# A nanobody on a mixed helical surface of a DUF1801 domain protein

The target is a DUF1801 domain-containing protein from Serratia, and the binder is a nanobody. The site poses a problem of mixed chemistry: small nonpolar side chains lie between positively and negatively charged ones, and a nearby loop offers mostly backbone to hold. A binder has to cover the greasy parts, answer each charge with its opposite, and still fit closely. Every structure and outcome here is a prediction model's view of the interface, not a laboratory result.

Target sequence: MVQQVRRIAAACGNGVTESVKYGGIMFAHSQFFCGVFAYRHHVTVEFGHGYRLADSHNQLEGSGQYRRHIKLHSPAEVKSKHLADYIQQAYALTTG

Starting nanobody sequence: EVQLVESGGGLVQAGGSLRLSCVASGIILSGNLVAWYRQPPGNERDWVATIHRGHTNLADSVKGRFTVSRDNAKNTLYLQMNSLEPEDTATYYCWDSDGDIWGQGTLVTVSS

Predicted structure:
Amino acid sequence: MVQQVRRIAAACGNGVTESVKYGGIMFAHSQFFCGVFAYRHHVTVEFGHGYRLADSHNQLEGSGQYRRHIKLHSPAEVKSKHLADYIQQAYALTTG
Amino acid sequence: EVQLVESGGGLVQAGGSLRLSCVASGIILSGNLVAWYRQPPGNERDWVATIHRGHTNLADSVKGRFTVSRDNAKNTLYLQMNSLEPEDTATYYCWDSDGDIWGQGTLVTVSS
Repeated sequence: MVQQVRRIAAACGNGVTESVKYGGIMFAHSQFFCGVFAYRHHVTVEFGHGYRLADSHNQLEGSGQYRRHIKLHSPAEVKSKHLADYIQQAYALTTG
Repeated sequence: EVQLVESGGGLVQAGGSLRLSCVASGIILSGNLVAWYRQPPGNERDWVATIHRGHTNLADSVKGRFTVSRDNAKNTLYLQMNSLEPEDTATYYCWDSDGDIWGQGTLVTVSS
């Protein structure tokens, strides 16, 4: 799952960079737009400005002011939770 | 059963054009983030172009020369390659993000 998320983030456009931070992989285009974190039973994709994303599919989780996340328990959930839509939105917020 | 099948590769002289096709079965491409990647000989696989819901992005190295498109009725992804250069020589792969599914690849060789 982590490699699939990395490919989605990289495929959003030019200038996507990766860095290893906070026990995961952070993706940036001028600024951080999401990160991927592997756990024993799931993978979490975090959106630092998740509050600003349109939650058209009702998949965003999180109780904080700004951060939202999506938990993936299987590769099939990349599709069923519409992960590519959320990552693309987050990338788009970093562009002019 | 999900399959992506690339075709259209071959030998072409520098300055020439090719159109690659990727036909999908077992999935519907029309809403998905789908992409072309290429692997030059002896190198890592590089992102080339993405289409998602009608939005397209191209790697800087191919902007102005390549165009990505999708025919939803035929469930097919295309890569139009113009003004080809020897450095475009690679195996080209179609990729579906939701399934993390790759095609077998189609070889493009650009001779000088």

Residues are numbered sequentially along each chain, not by an antibody scheme. On the target, helices supply Gln4, Arg7, Ile8, Ala11, Cys12, Lys79, Ala84, Asp85, Gln88 and Tyr91, while Gly13 and Asn14 sit in a loop. In the starting model, the binder's CDR3 covers Gln4, Arg7, Ile8 and Lys79, its CDR2 reaches Asp85 and the Cys12 to Asn14 stretch, and Leu33 in CDR1 rests against Ala84. This starting design is the first template.

## CDR3 beside Gln4, Arg7 and Lys79

The first variant carries two replacements, Ala59→Leu at the end of CDR2 and Asp100→Tyr in CDR3. It is expected to reduce affinity greatly, so the template stays. In the template, Ala59 only grazes the target's Asn14, whereas Asp100 lies against Gln4 and forms a salt bridge with Arg7. The model finds no reliable placement for either new side chain. Tyr has no negative charge to offer Arg7, which probably hurts, but the two replacements are not separated here.

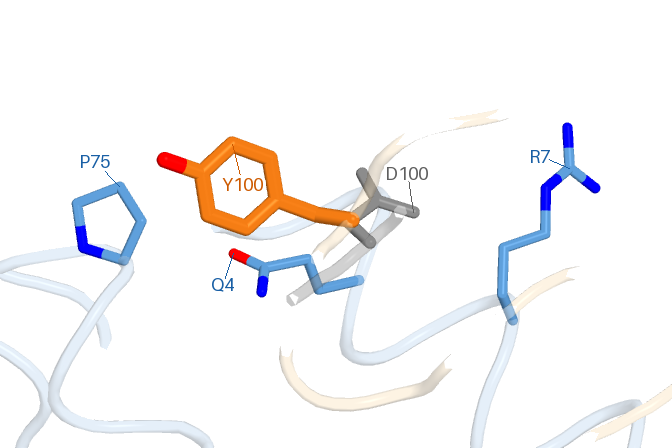
Binder Asp100→Tyr near target residues Gln4 and Arg7, with the old side chain in gray, the new one in orange and the target's residues in blue. In every panel, a dashed line is a polar contact in that particular model; the text goes by what most predictions agree on, which may be fewer bonds.

The next variant is Asp98→Val, also in CDR3, and it is expected to enhance affinity; it becomes the template. Residue 98 keeps both of its contacts, a hydrogen bond from its backbone to Gln4 and side-chain packing against Lys79. Nearby, the binder's His52 now touches Ala84 and packs less on Asp85. Asp98 had no salt bridge in the model, so a likely reason for the gain is that Val covers the same surface without burying an unpaired charge.

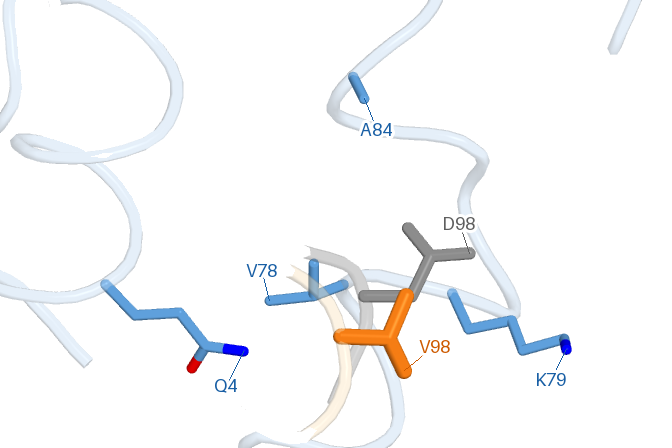
Binder Asp98→Val near target residues Gln4, Lys79 and Ala84.

## Asp85 and Ile8, reached by Arg53 and Ser97

Arg53→Lys, in CDR2, is expected to leave affinity about where it was, and the template is kept. Arg53 both packs on the target's Asp85 and forms a salt bridge with it. Lys53 loses the packing but keeps the salt bridge. The shared positive charge presumably matters more here than the shape of the side chain.

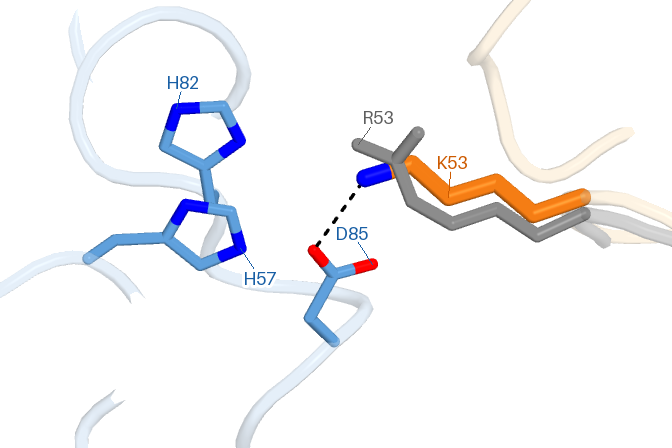
Binder Arg53→Lys near target residue Asp85.

The following variant repeats Arg53→Lys and adds Ser97→Thr in CDR3. Together they are expected to reduce affinity severely, and the template does not change. Ser97 bonds to Gln4 through its backbone and packs on Ile8; in the variant, neither new residue has a dependable position. Since Arg53→Lys alone is neutral on this same template, suspicion falls on Thr97, or on the pairing. Thr is slightly larger than Ser, and the space beside Ile8 may not admit the extra bulk.

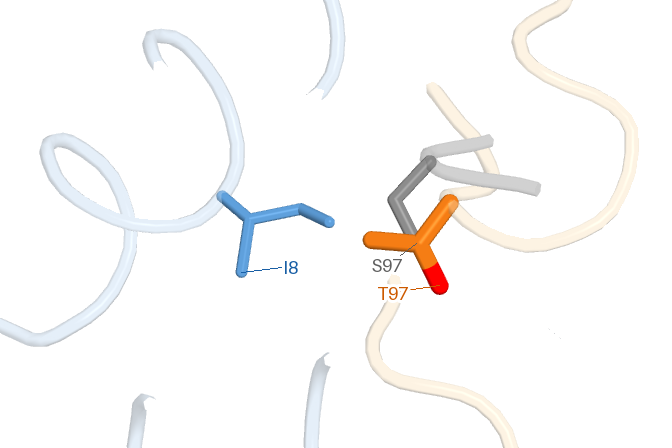
Binder Ser97→Thr near target residue Ile8.

## The nonpolar strip from Ile8 to Tyr91

Leu33→Met in CDR1 and His55→Trp in CDR2 come together, and the pair is expected to enhance affinity, so both enter the template. Leu33 touches only Ala84, while Met33 reaches Ile8 as well. His55 has no lasting contact with the target; Trp55 lies over Cys12, Gln88 and Tyr91. The binder's Trp47 also gains a side-chain hydrogen bond to the backbone of Ala11, and His52 packs on Asp85 again but leaves Gln88. Greater nonpolar coverage is a reasonable explanation, though this variant cannot say which replacement supplies the benefit.

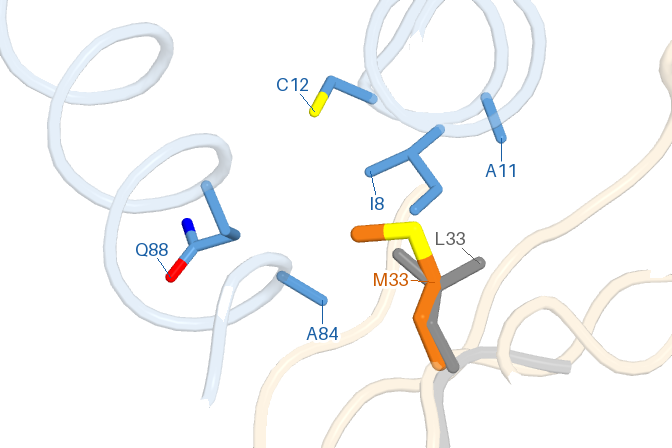
Binder Leu33→Met near target residues Ile8, Ala11 and Ala84.

Trp55→Val and Trp95→Ile are tried next as a pair. The prediction is a large loss of affinity, and the template is retained. Trp55 covers Cys12, Gln88 and Tyr91, and Trp95, in CDR3, covers Arg7, Ile8 and Ala11. Neither replacement settles into a trustworthy pose. Both exchange a broad aromatic ring for a smaller side chain, so lost coverage is the probable cause, with the share of each position unresolved.

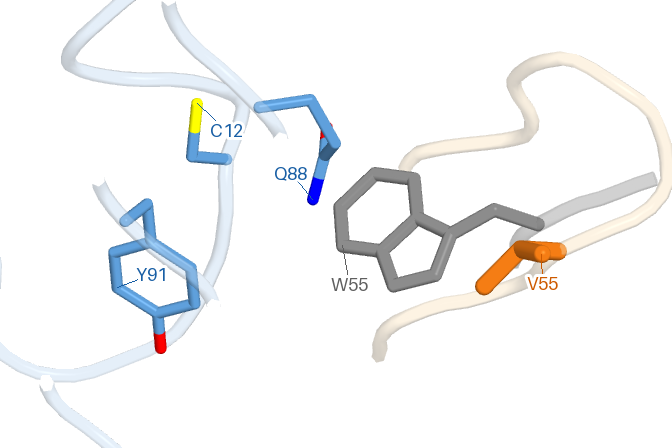
Binder Trp55→Val near target residues Cys12, Gln88 and Tyr91.

Asp100→Glu, a single replacement in CDR3, is expected to reduce affinity, and the template stands. The local contacts look intact: Glu100 still packs on Gln4 and still pairs with Arg7. The differences lie elsewhere. Leu58 and Asp60 of the binder lose their contacts with the target's Asn14, while Met33 and His52 pick up packing on Gln88, and Met33 also touches Ala11. Glu is longer than Asp, and the extra length may shift the binder slightly to preserve the same charge pair.

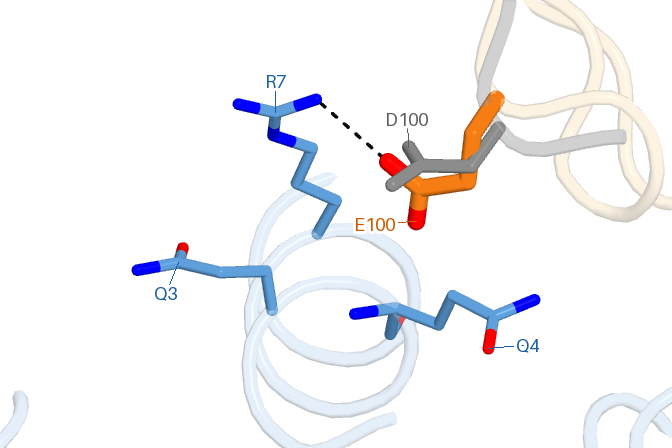
Binder Asp100→Glu near target residues Gln4 and Arg7.

Trp55→Thr is expected to make little difference to affinity, and Trp55 remains in the template. Thr55 loses every steady contact that Trp55 makes with Cys12, Gln88 and Tyr91. Trp47 also gives up its hydrogen bond to the backbone of Ala11, and Met33 gains packing on Gln88. The contacts do not fully explain so small an effect. It does suggest that the ring at 55 adds less than its contacts imply, and that in the earlier pair with Val55, the change at Trp95 may have done more of the damage.

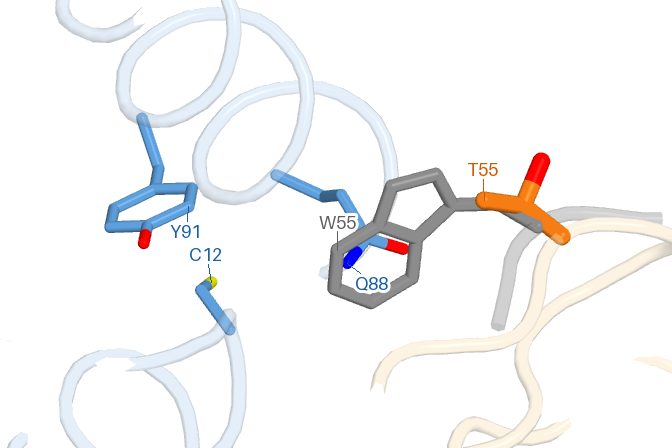
Binder Trp55→Thr near target residues Cys12, Gln88 and Tyr91.

## Ala84, Lys79 and the first two CDRs

Val34→Leu in CDR1 and His52→Leu in CDR2 are made together and are expected to enhance affinity; both are carried forward. Residue 34 has no steady contact with the target before or after. His52 packs on Ala84 and Asp85 and hydrogen-bonds to Asp85. Leu52 gives up that bond but packs on Ala84, Asp85 and Gln88. Ile28 and Ser30 also gain backbone hydrogen bonds to Lys79, while Leu58 loses its own to Asn14. A nonpolar side chain plausibly suits Ala84, and Arg53 still answers the charge of Asp85, but Leu34 may contribute indirectly.

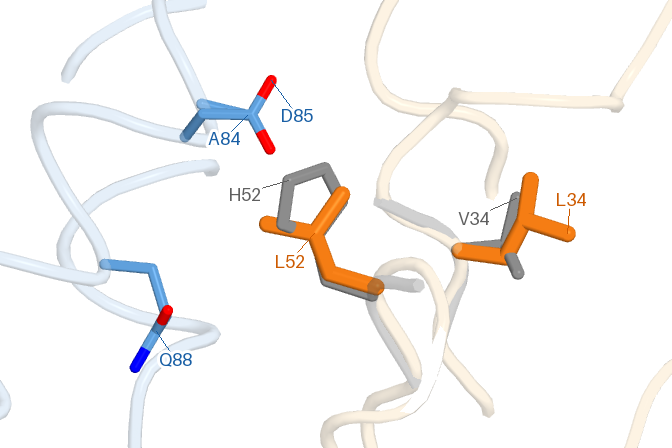
Binder Val34→Leu and His52→Leu near target residues Ala84, Asp85 and Gln88.

Ile28→Val in CDR1 and Ser97→Gly in CDR3 form the next variant, which is expected to reduce affinity. The template is unchanged. Val28 is left with only a slight contact to Lys79 in place of the backbone hydrogen bond, and the bond from Ser30 disappears too. Gly97 keeps its backbone bond to Gln4 but no longer packs on Ile8, as expected for a residue without a side chain. Either loss could matter, and the variant does not separate them.

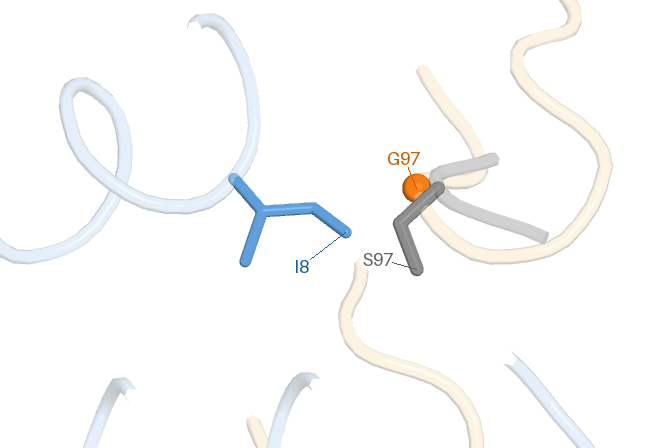
Binder Ser97→Gly near target residue Ile8.

Ile28→Val returns, this time with Asp100→Glu, and the combination is expected to reduce affinity; neither is adopted. Here Val28 keeps its backbone bond to Lys79, and Glu100 keeps both its packing on Gln4 and its salt bridge with Arg7. What goes missing is Trp47's packing on Ala11 and Ser97's backbone bond to Gln4. Asp100→Glu alone was also unfavorable on an earlier template, so the longer acid is a fair suspect, though not an isolated one.

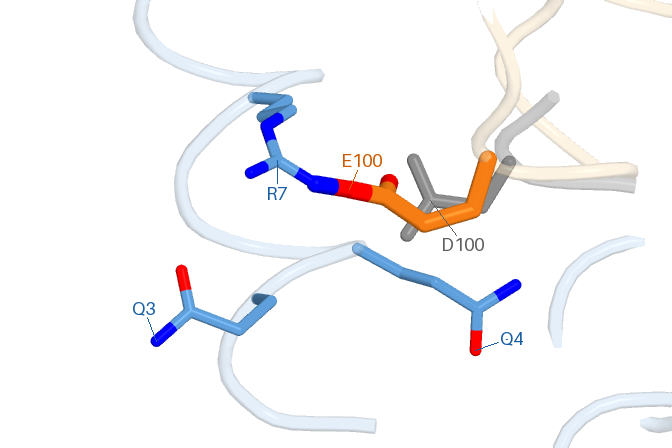
Binder Asp100→Glu near target residues Gln4 and Arg7, in the variant that also carries Ile28→Val.

## The Ala11 to Asn14 stretch and its neighbors

Arg53→Lys and Asn57→Pro, both in CDR2, are together expected to leave affinity nearly unchanged, so the template remains. Lys53 holds the salt bridge with Asp85. Asn57 uses its side chain to hydrogen-bond to the backbone of Cys12; Pro57 cannot, and makes only faint contact with Ala11, Cys12 and Gly13. Trp47's bond to the Ala11 backbone and Leu52's packing on Asp85 are lost as well, while Leu58 regains a backbone bond to Asn14. That gain may offset part of the loss, but the contacts alone do not account for the even result.

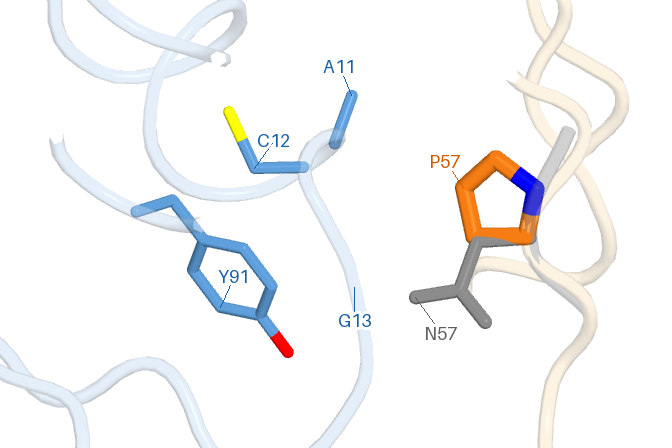
Binder Asn57→Pro near target residues Ala11, Cys12 and Gly13.

Asn32→Tyr in CDR1 and Thr50→Leu in CDR2 are paired next, and they are expected to reduce affinity drastically. The template holds. Asn32 hydrogen-bonds to Lys79, and the side chain of Thr50 hydrogen-bonds to the backbone of Ala11. Neither new side chain is placed with confidence. Leu cannot make the hydrogen bond that Thr makes, and Tyr is much larger than Asn; either could be responsible.

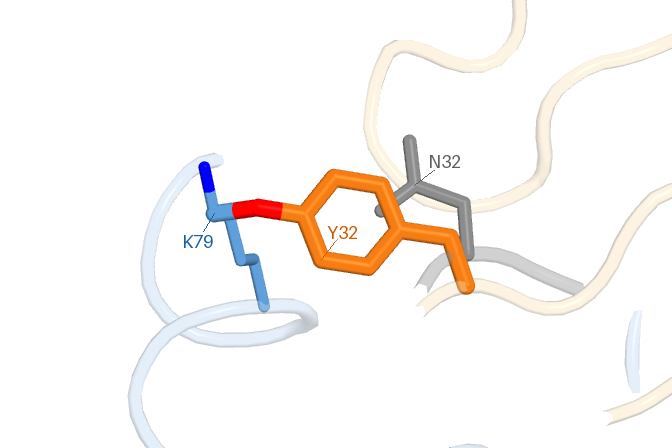
Binder Asn32→Tyr near target residue Lys79.

Val98→Glu and Asp100→Tyr, both in CDR3, are expected to reduce affinity, and the template is kept. Glu98 gains a salt bridge with Lys79 but loses the backbone bond to Gln4. Tyr100 packs on and hydrogen-bonds to Gln4, yet gives up the salt bridge with Arg7. Trp47's packing on Ala11 and Ser97's backbone bond to Gln4 also vanish. The new charge pair at Lys79 apparently does not repay these losses, one of which leaves Arg7 without its partner.

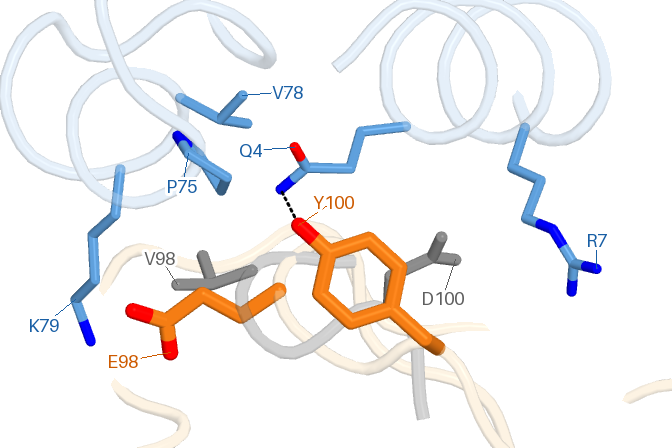
Binder Val98→Glu and Asp100→Tyr near target residues Gln4, Arg7 and Lys79.

Thr50→Arg joins Arg53→Lys in the next variant, which is expected to reduce affinity and is set aside. On paper Arg50 looks busy: it packs on Ala11 and Cys12, and its side chain hydrogen-bonds to the Cys12 backbone and to Gln88. It replaces Thr50's bond to the Ala11 backbone. Leu58 regains its bond to Asn14, Trp55 leaves Cys12, and Lys53 keeps its salt bridge. The contact list does not explain the decline; the cost of fitting a large, charged side chain into a place held by a small one is a possible reason.

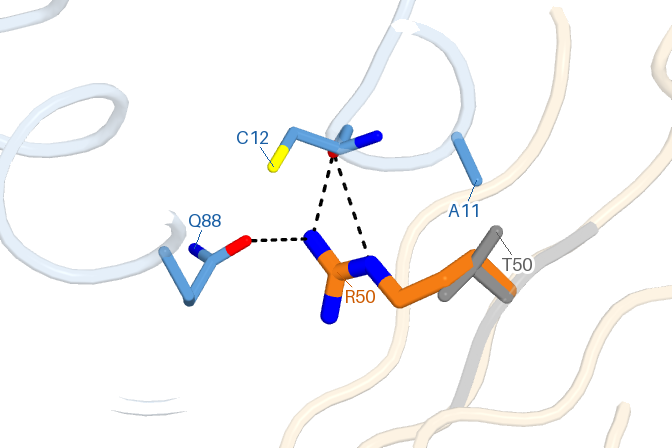
Binder Thr50→Arg near target residues Ala11, Cys12 and Gln88.

Arg53→Lys is now made alone on the current template, and affinity is expected to stay about the same. Arg53 is retained. Both residues form the salt bridge with Asp85, in keeping with the idea that positive charge is the main requirement. The result also points to Arg50, alone or in combination, as the source of the previous variant's decline.

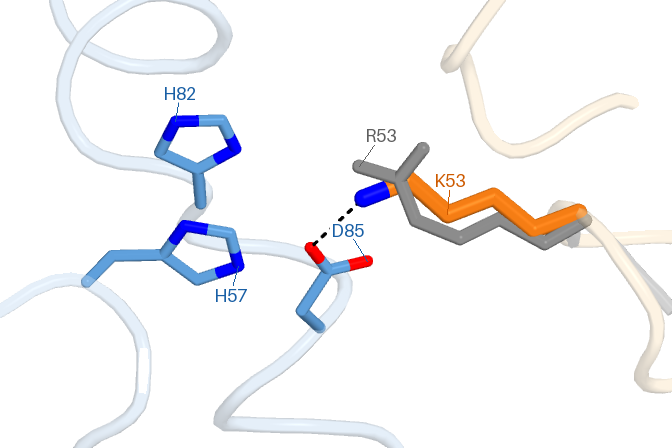
Binder Arg53→Lys near target residue Asp85, on the current template.

## The assembled interface

The best design is the template that carries Asp98→Val, Leu33→Met, His55→Trp, Val34→Leu and His52→Leu. Compared with the starting nanobody, it is expected to enhance affinity greatly, though the model is only moderately confident in its interface.

Best nanobody sequence: EVQLVESGGGLVQAGGSLRLSCVASGIILSGNMLAWYRQPPGNERDWVATILRGWTNLADSVKGRFTVSRDNAKNTLYLQMNSLEPEDTATYYCWDSVGDIWGQGTLVTVSS

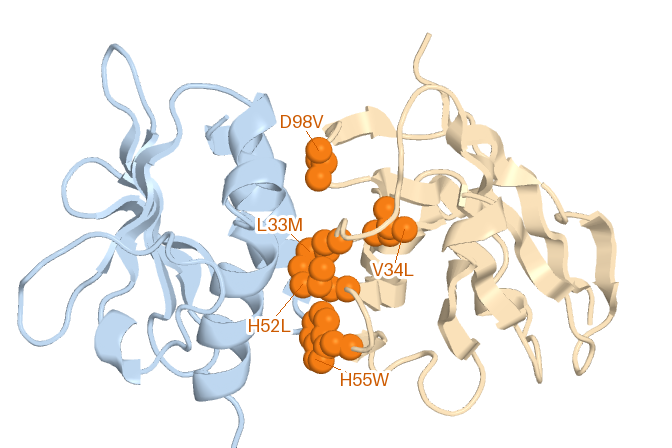
The whole complex of the best design, with the target in pale blue, the binder in pale orange and the side chains that differ from the start shown as orange spheres.

## What this target wants from a binder

The predictions favor a nonpolar center with charges matched around it. Against Ile8 and Ala84, Met33 and Leu52 appear well suited, although each arrived with a partner replacement. Trp95 covers Arg7 and Ile8 and is best kept aromatic, a cautious lesson because Ile95 was tried only alongside Val55. Position 55 is more forgiving, since Thr alone does about as well as Trp.

The charged positions differ in how strict they are. Arg7 favors Asp100: Glu is unfavorable even with the salt bridge intact, and Tyr appears only in pairs that do poorly. Asp85 needs a positive charge at 53, and Arg or Lys will serve. Beside Lys79, Val98 is favored over Asp; Glu98 fares poorly, but only in company with Tyr100.

Small polar residues seem to belong where space is tight. Ser97 is favored over the larger Thr and probably over Gly, while Thr50, which holds the Ala11 backbone, is favored over Leu or Arg, with some doubt because each was tested in a pair. Asn57 appears replaceable, even by Pro. The things to avoid are bulk at 50 and 97, a lost or lengthened acid at 100, and the assumption that more contacts always mean a better predicted binder.